The target is a fibronectin type-III domain of human usherin. Its binding site spreads over several strands and the neighbouring loops, and the binder is an 80-residue helical miniprotein. All structures and binding effects described here are computed, not measured.

Target sequence: EIYPPYNITVIGPYSIFVAWIPPGILIPEIPVEYNVLLNDGSVTPLAFSVGHHQSTLLENLTPFTQYEIRIQACQNGSCGVSSRMFVKTPEA

Starting binder: NSDSSASLDEFIKLLDKKFDEMQKKLKNGKLSKKKMEKLYKKQAKEFKKEAKKYKSKVITKIAKAMIEILKQMIDNFYKQ

Backbone model:
């Protein structure tokens, strides 16, 4: 299991920057694929594919909204997820 | 106007490239912690220098976040 995202920076009402470090249990010679899982209270969280990158800008968000963020790390189809992190966008 | 979506995307791509270069050096395993920390300090200065070109508080926040993450990645690698 990946621990929570290491840095969440609110950019504005419509965007959040998130960055993380690799989980401690990765197979060294297998490429890692990261997804950012974003949930605003809806039944189905949104997933953003970020490849091997360890940061991304989440855009097109709703102002004044609490989001749950988790980082998913996958190698060869085997995935783990971070703990939940919560952040709230400001009003527009 | 440096807070535009295009400016943010450009800067983040630059940071990702430099971050990948540092990660490759770390995973190579040939550098001591002391040498890697020297490279970290140099890279942190470069992130700040690049961020200043955009004259943006948002881009400066992003640069600071990536500098902190880079430090954590290095510290975590040598902790194990």
């Amino acid at each position: 299991e990946i621990y929570p995202p290491y840095n969440i920076t609110v950019i504005g009402p419509y965007s959040i920057f998130v960055a993380w470090i690799p989980p401690g249990i990765l197979i060294p010679e297998i490429p890692v694929e990261y997804n950012v899982l974003l949930n605003d209270g809806s039944v189905t969280p949104l997933a953003f594919s970020v490849g091997h990158h360890q940061s991304t800008l989440l855009e097109n968000l709703t102002p004044f909204t609490q989001y749950e963020i988790r980082i998913q790390a996958c190698q060869n189809g085997s995935c783990g997820v971070s703990s939940r992190m919560f952040v709230k966008t400001p009003e527009a | 106007n440096s807070d535009s979506s295009a400016s943010l995307d450009e800067f983040i791509k630059l940071l990702d490239k430099k971050f990948d270069e540092m990660q490759k050096k770390l995973k190579n395993g040939k550098l001591s912690k002391k040498k890697m920390e020297k490279l970290y300090k140099k890279q942190a200065k470069e992130f700040k220098k690049e961020a200043k070109k955009y004259k943006s508080k948002v881009i400066t926040k992003i640069a600071k976040a990536m500098i902190e993450i880079l430090k954590q990645m290095i510290d975590n690698f040598y902790k194990q």

At the start, binder helix 1 lies along target His52 to Leu57, while helix 3 covers target Tyr6 to Ile11 and Ala19 to Pro22. Both reach target Phe17. Each mutant is made from the best design so far, the parent sequence, and every edit is in the binder.

The mutant with leucine 14 to phenylalanine and isoleucine 62 to leucine is predicted to underperform the parent sequence. Position 14, on helix 1, has no steady target contact either way, and position 62, on helix 3, still rests on target Ile11 and Phe17. Binder Asp16 and Ala65 lose their packing on target His53 and Phe17 respectively, but neither edit can be singled out.

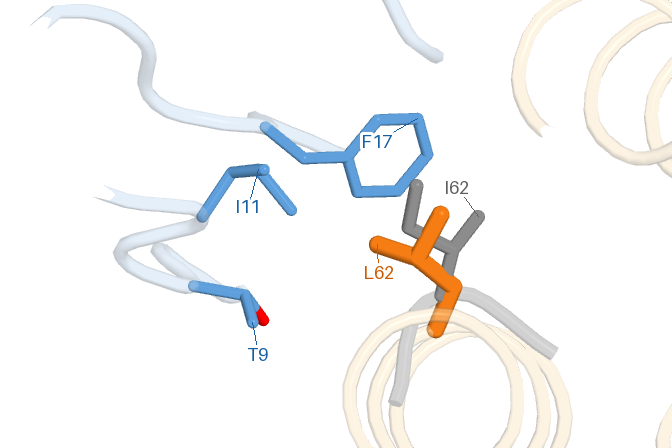
Isoleucine 62 to leucine near target Thr9, Ile11 and Phe17, with the old side chain gray, the new one orange and the target blue. Each close-up shows one of several predicted models, with close polar atoms joined by dashes; the description keeps to bonds found in a majority of the models.

For valine 58 to leucine, the predicted outcome is a loss of affinity. Both side chains meet target Ile11 from helix 3, so the contacts do not explain it. There may be little room for the longer one.

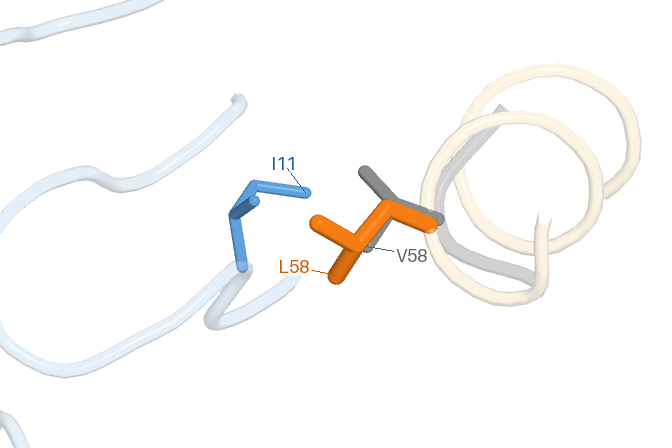
Valine 58 to leucine beside target Ile11.

With lysine 61 to leucine and isoleucine 69 to threonine, both on helix 3, the modelled interaction gains strength, and both edits carry forward. Lys61 lay against target Thr9, whereas leucine only grazes Thr9 and Val10. Thr69 keeps target Ala19 and Trp20 but gives up packing on Tyr6 and Asn7. A smaller, polar residue may suit that partly polar spot, though the credit cannot be divided.

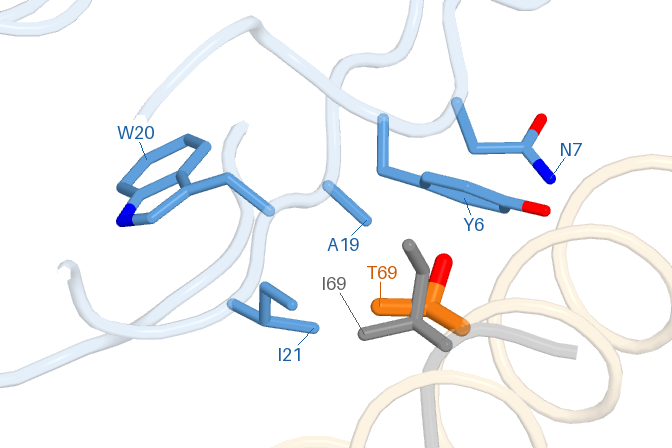
Isoleucine 69 to threonine among target Tyr6, Asn7, Ala19, Trp20 and Ile21.

Relative to the parent sequence, leucine 61 to valine with glutamine 72 to isoleucine is predicted to weaken the association. Val61 settles on target Thr9, and Ile72, on helix 3, meets target Tyr6 and Ile21 where glutamine only brushed Ile21. Binder Ile12 leaves target Leu57, however, so the local gains may cost some fit at helix 1.

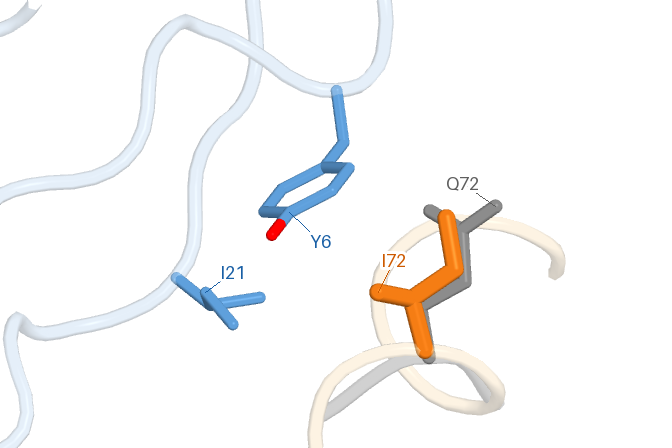
Glutamine 72 to isoleucine beside target Tyr6 and Ile21.

The alanine 65 to threonine mutant is set against the parent sequence, and its computed binding is superior. Alanine, on helix 3, touched only target Phe17. Threonine keeps that contact, adds target Asn7 and hydrogen-bonds to target Thr9. Its methyl and hydroxyl appear well matched to an aromatic ring with polar neighbours, and the edit is kept.

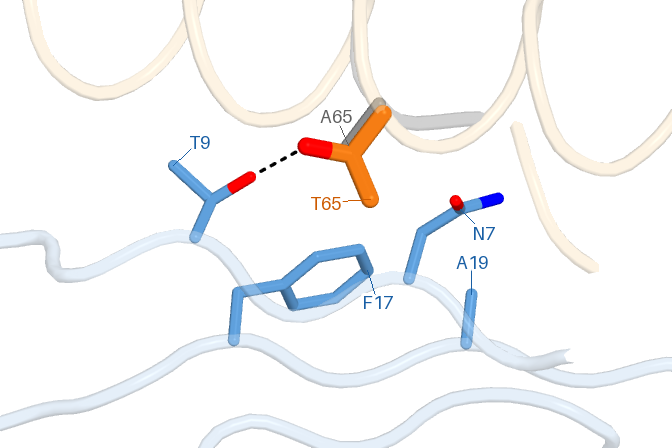
Alanine 65 to threonine among target Asn7, Thr9, Phe17 and Ala19.

Aspartate 16 to asparagine with glutamine 23 to tyrosine, both on helix 1, is predicted to outperform the parent sequence and replaces it. Asn16 retains the hydrogen bond to target Ser55 and adds packing on His53. Tyr23 trades a hydrogen bond to target Gln54 for contact with Pro22, and binder Asp20 gains a bond to target His53. Removing a charge or setting a ring against proline could each help.

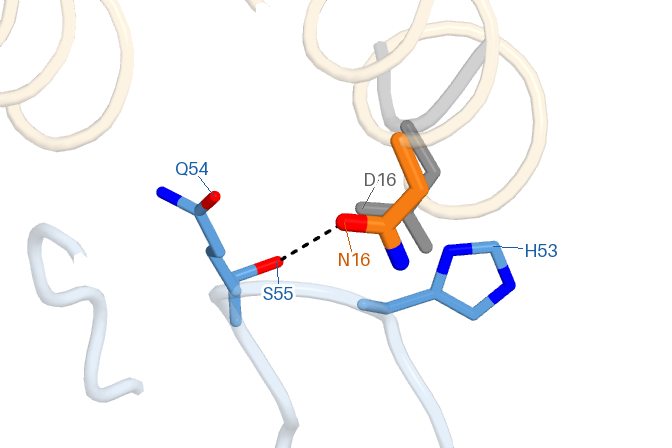
Aspartate 16 to asparagine beside target His53, Gln54 and Ser55.

For leucine 8 to lysine with phenylalanine 19 to methionine, again on helix 1, the prediction is a gain of affinity, and both are retained. Lys8 still lies along target Leu57 and adds a salt bridge to Glu59, while Met19 takes over the contact with target Gln54. Binder Asn16 gains a bond to the target Ser55 backbone, although Asp20 loses its bonds to both target histidines. Charge pairing is a plausible but unisolated cause.

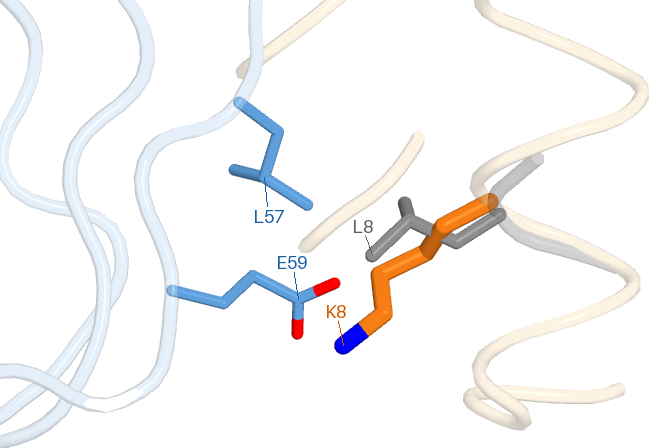
Leucine 8 to lysine beside target Leu57 and Glu59.

With asparagine 16 to tyrosine and glutamate 68 to lysine, the modelled interaction keeps about the same strength, so the parent sequence stays. Tyr16 holds target His53 and the backbone bond to Ser55, but exchanges the other Ser55 bond for packing. Lys68, on helix 3, leans on target Asn7, which glutamate hardly reached. These changes may offset one another.

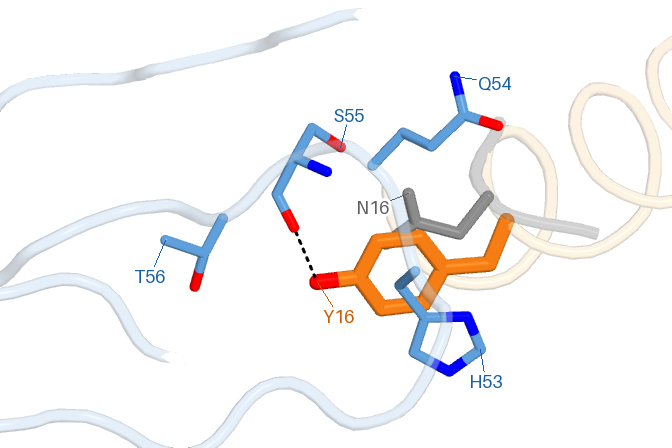
Asparagine 16 to tyrosine beside target His53, Gln54, Ser55 and Thr56.

Relative to the parent sequence, lysine 27 to glutamate is not expected to alter the association appreciably, and it is set aside. This helix 1 position skims target Pro28 as lysine and Glu29 as glutamate, probably too peripheral for its charge to matter.

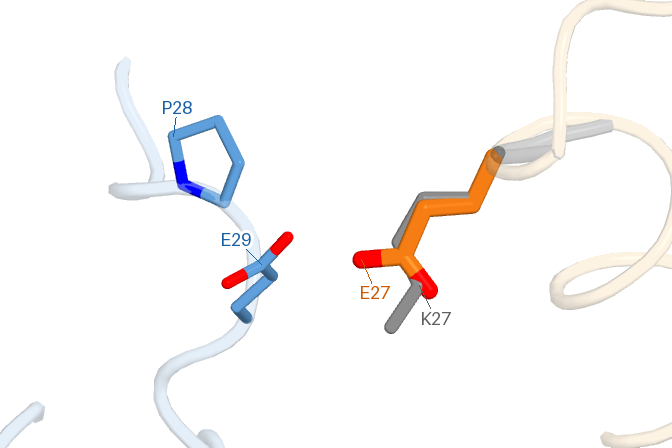
Lysine 27 to glutamate near target Pro28 and Glu29.

The mutant with threonine 69 to histidine and asparagine 76 to tyrosine is set against the parent sequence, and its predicted binding is far inferior. His69 reaches target Ile21 but loses the hydrogen bond that Thr69 now makes to target Asn7. Tyr76, further along helix 3, extends from target Ile21 to Pro4 and Pro5. Binder Met19 and Met73 come off target Gln54 and Pro22 respectively, suggesting that one or both rings disturb the seating.

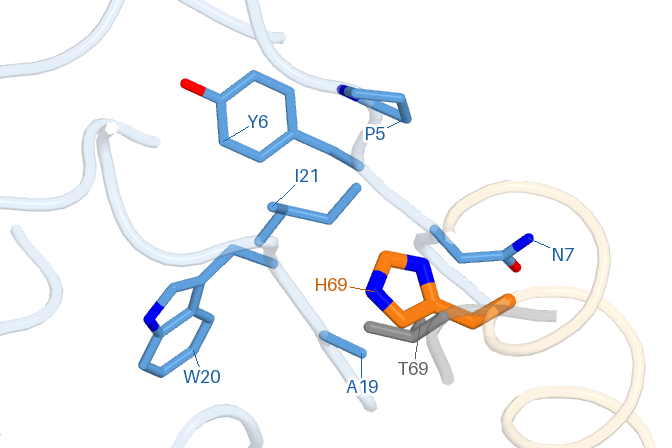
Threonine 69 to histidine among target Asn7, Ala19, Trp20 and Ile21.

Isoleucine 62 to tryptophan is predicted to underperform the parent sequence. Isoleucine here touches only target Phe17, while the indole also spans Ile11 and Leu57. Binder Ile12 loses its hold on Phe17, so the large ring probably crowds a patch that the two helices share.

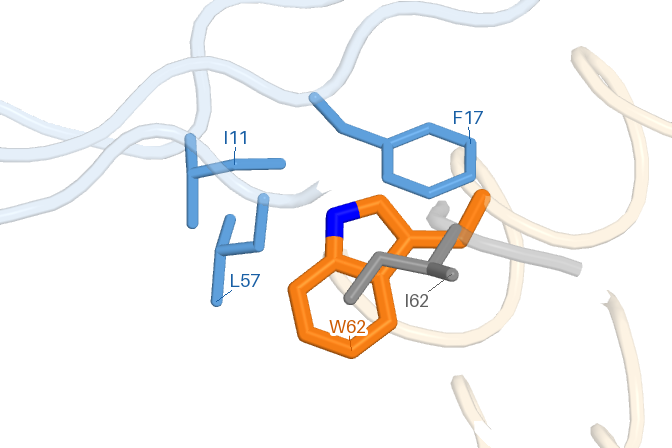
Isoleucine 62 to tryptophan among target Ile11, Phe17 and Leu57.

For isoleucine 62 to leucine with glutamate 68 to glutamine, the prediction is essentially no change in affinity, and neither is kept. Leu62 adds target Ile11 to Phe17, and Gln68 turns a glancing contact with target Asn7 into packing and a hydrogen bond. Leucine thus seems tolerable here, which raises the possibility that Phe14 caused the first mutant's loss.

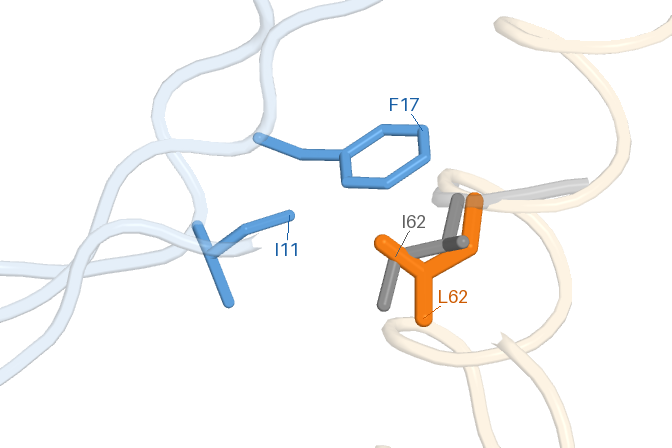
Isoleucine 62 to leucine beside target Ile11 and Phe17.

With aspartate 20 to asparagine and threonine 69 to serine, the computed interaction roughly holds its strength, leaving the parent sequence in place. Asn20, on helix 1, stays against target His52 and adds a bond to its backbone. Ser69 gives up the target Asn7 bond and the packing on Ala19 and Trp20, but bonds to the Trp20 backbone. Either small hydroxyl residue appears workable at 69.

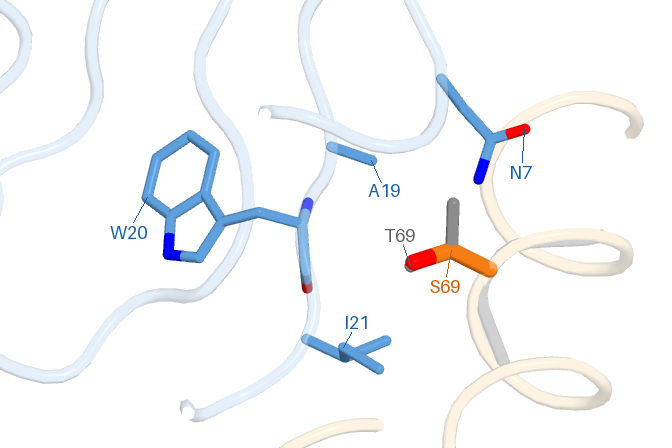
Threonine 69 to serine among target Asn7, Ala19, Trp20 and Ile21.

Relative to the parent sequence, valine 58 to alanine with glutamine 72 to methionine is predicted to strengthen the association, and both carry forward. Ala58 withdraws almost entirely from target Ile11. Met72 exchanges a hydrogen bond to target Asn7 for contact with Pro5, Tyr6 and Ile21. A flexible nonpolar chain should suit that patch, though less bulk at 58 may also contribute.

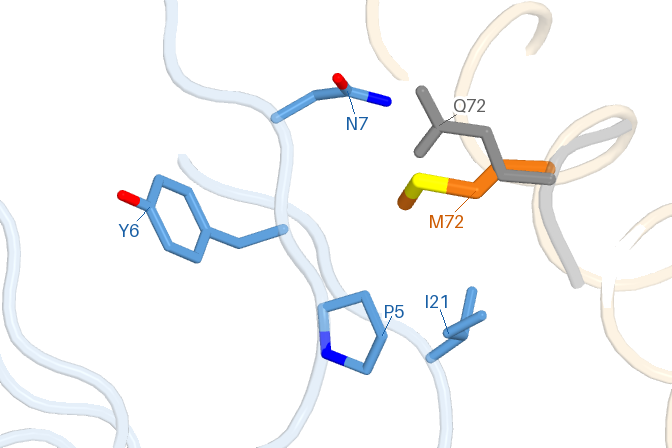
Glutamine 72 to methionine among target Pro5, Tyr6, Asn7 and Ile21.

The mutant with methionine 72 to isoleucine and methionine 73 to tryptophan is set against the parent sequence, and its modelled binding is far inferior. Ile72 loses all steady target contact. Trp73, on helix 3, keeps target Ile21 and Pro22 and reaches Gln54, which binder Met19 vacates. Isoleucine reached the target in an earlier mutant, so the neighbouring indole may be pushing it away.

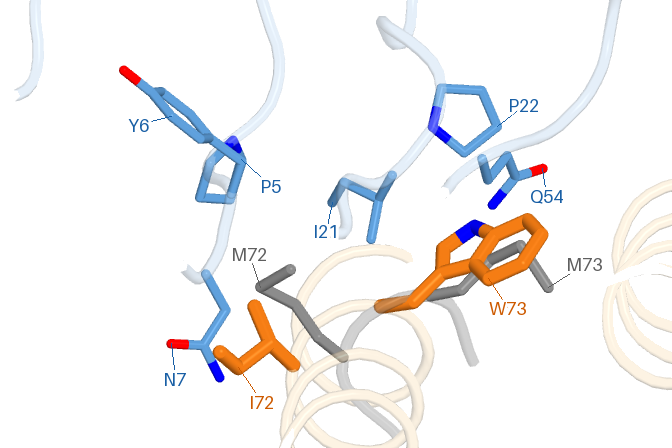
Methionine 72 to isoleucine and methionine 73 to tryptophan near target Pro5, Tyr6, Ile21, Pro22 and Gln54.

Aspartate 20 to serine with tyrosine 23 to asparagine is predicted to roughly match the parent sequence, which stays. The contacts with target His52 and Pro22, respectively, both become marginal, and Asn23 just brushes target Gln54. Neither position seems essential, hinting that Asn16 mattered more than Tyr23 in their joint gain.

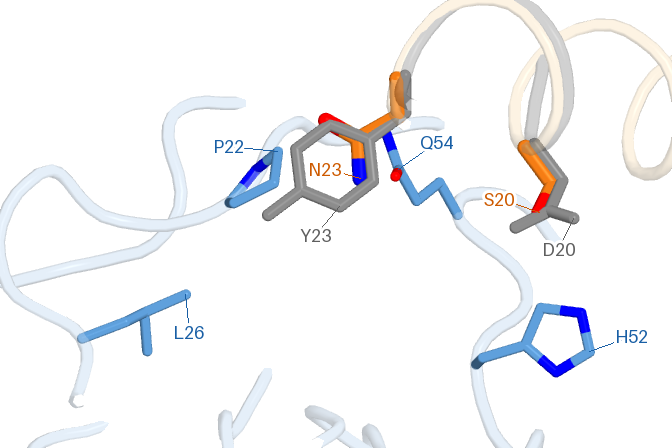
Aspartate 20 to serine and tyrosine 23 to asparagine near target Pro22, Leu26, His52 and Gln54.

For lysine 8 to glutamate with methionine 73 to leucine, the predicted outcome is a loss of affinity. Position 8 still rests on target Leu57, and position 73 on target Ile21 and Pro22, so packing offers no clear explanation. Glu8 may be repelled by target Glu59, already close to binder Asp9, but leucine could share the blame.

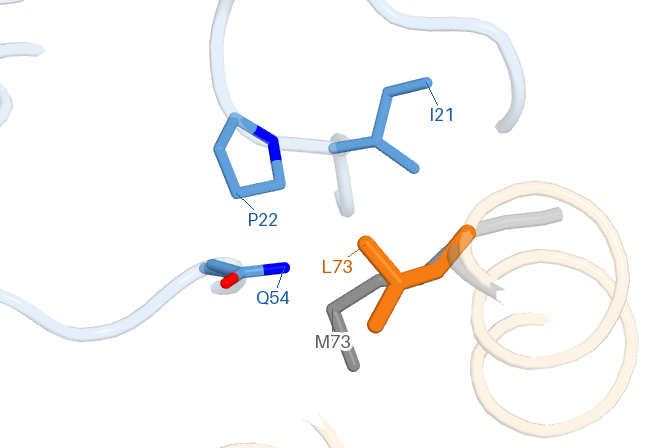
Methionine 73 to leucine beside target Ile21, Pro22 and Gln54.

The best design overall is the parent sequence established by valine 58 to alanine with glutamine 72 to methionine. It carries Lys8, Asn16, Met19, Tyr23, Ala58, Leu61, Thr65, Thr69 and Met72, has a confidently modelled interface, and is predicted to bind far better than the start.

Final binder: NSDSSASKDEFIKLLNKKMDEMYKKLKNGKLSKKKMEKLYKKQAKEFKKEAKKYKSKAITLIAKTMIETLKMMIDNFYKQ

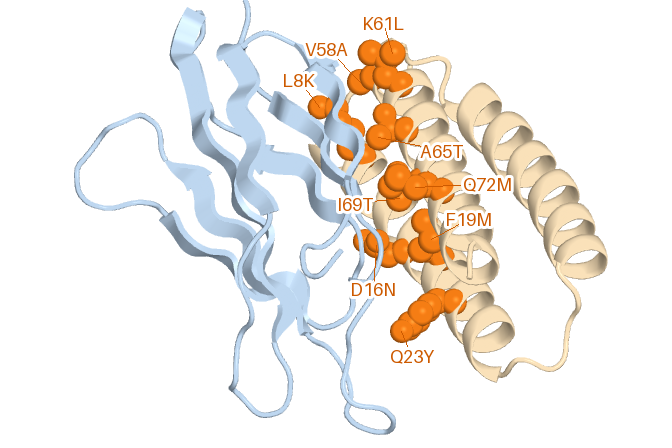
The final complex, with the target pale blue, the binder pale orange and side chains that differ from the start as orange spheres.

The predictions favor medium aliphatic residues at binder positions 12 and 62 over target Phe17, with threonine at 65 bonding to target Thr9, the only gain traced to a single edit. Along helix 3 they favor a small residue at 58, leucine at 61 against target Ile11, a small hydroxyl residue at 69 near target Asn7 and Trp20, and methionines at 72 and 73 across target Pro5, Tyr6, Ile21 and Pro22. On helix 1 they favor a neutral hydrogen-bonding residue at 16 facing target Ser55, methionine at 19 on target Gln54, and lysine at 8 on target Leu57, although its salt bridge is absent from the final model. Binder positions 20, 23, 27 and 68 appear permissive.

The predictions disfavor leucine at 58 and tryptophan at 62. On evidence from paired edits only, they also argue against glutamate at 8, isoleucine at 72 and rings at 69, 73 or 76. Larger side chains often touch more of this target while their neighbours lose contact, so the preference appears to be for residues that let both helices sit down together.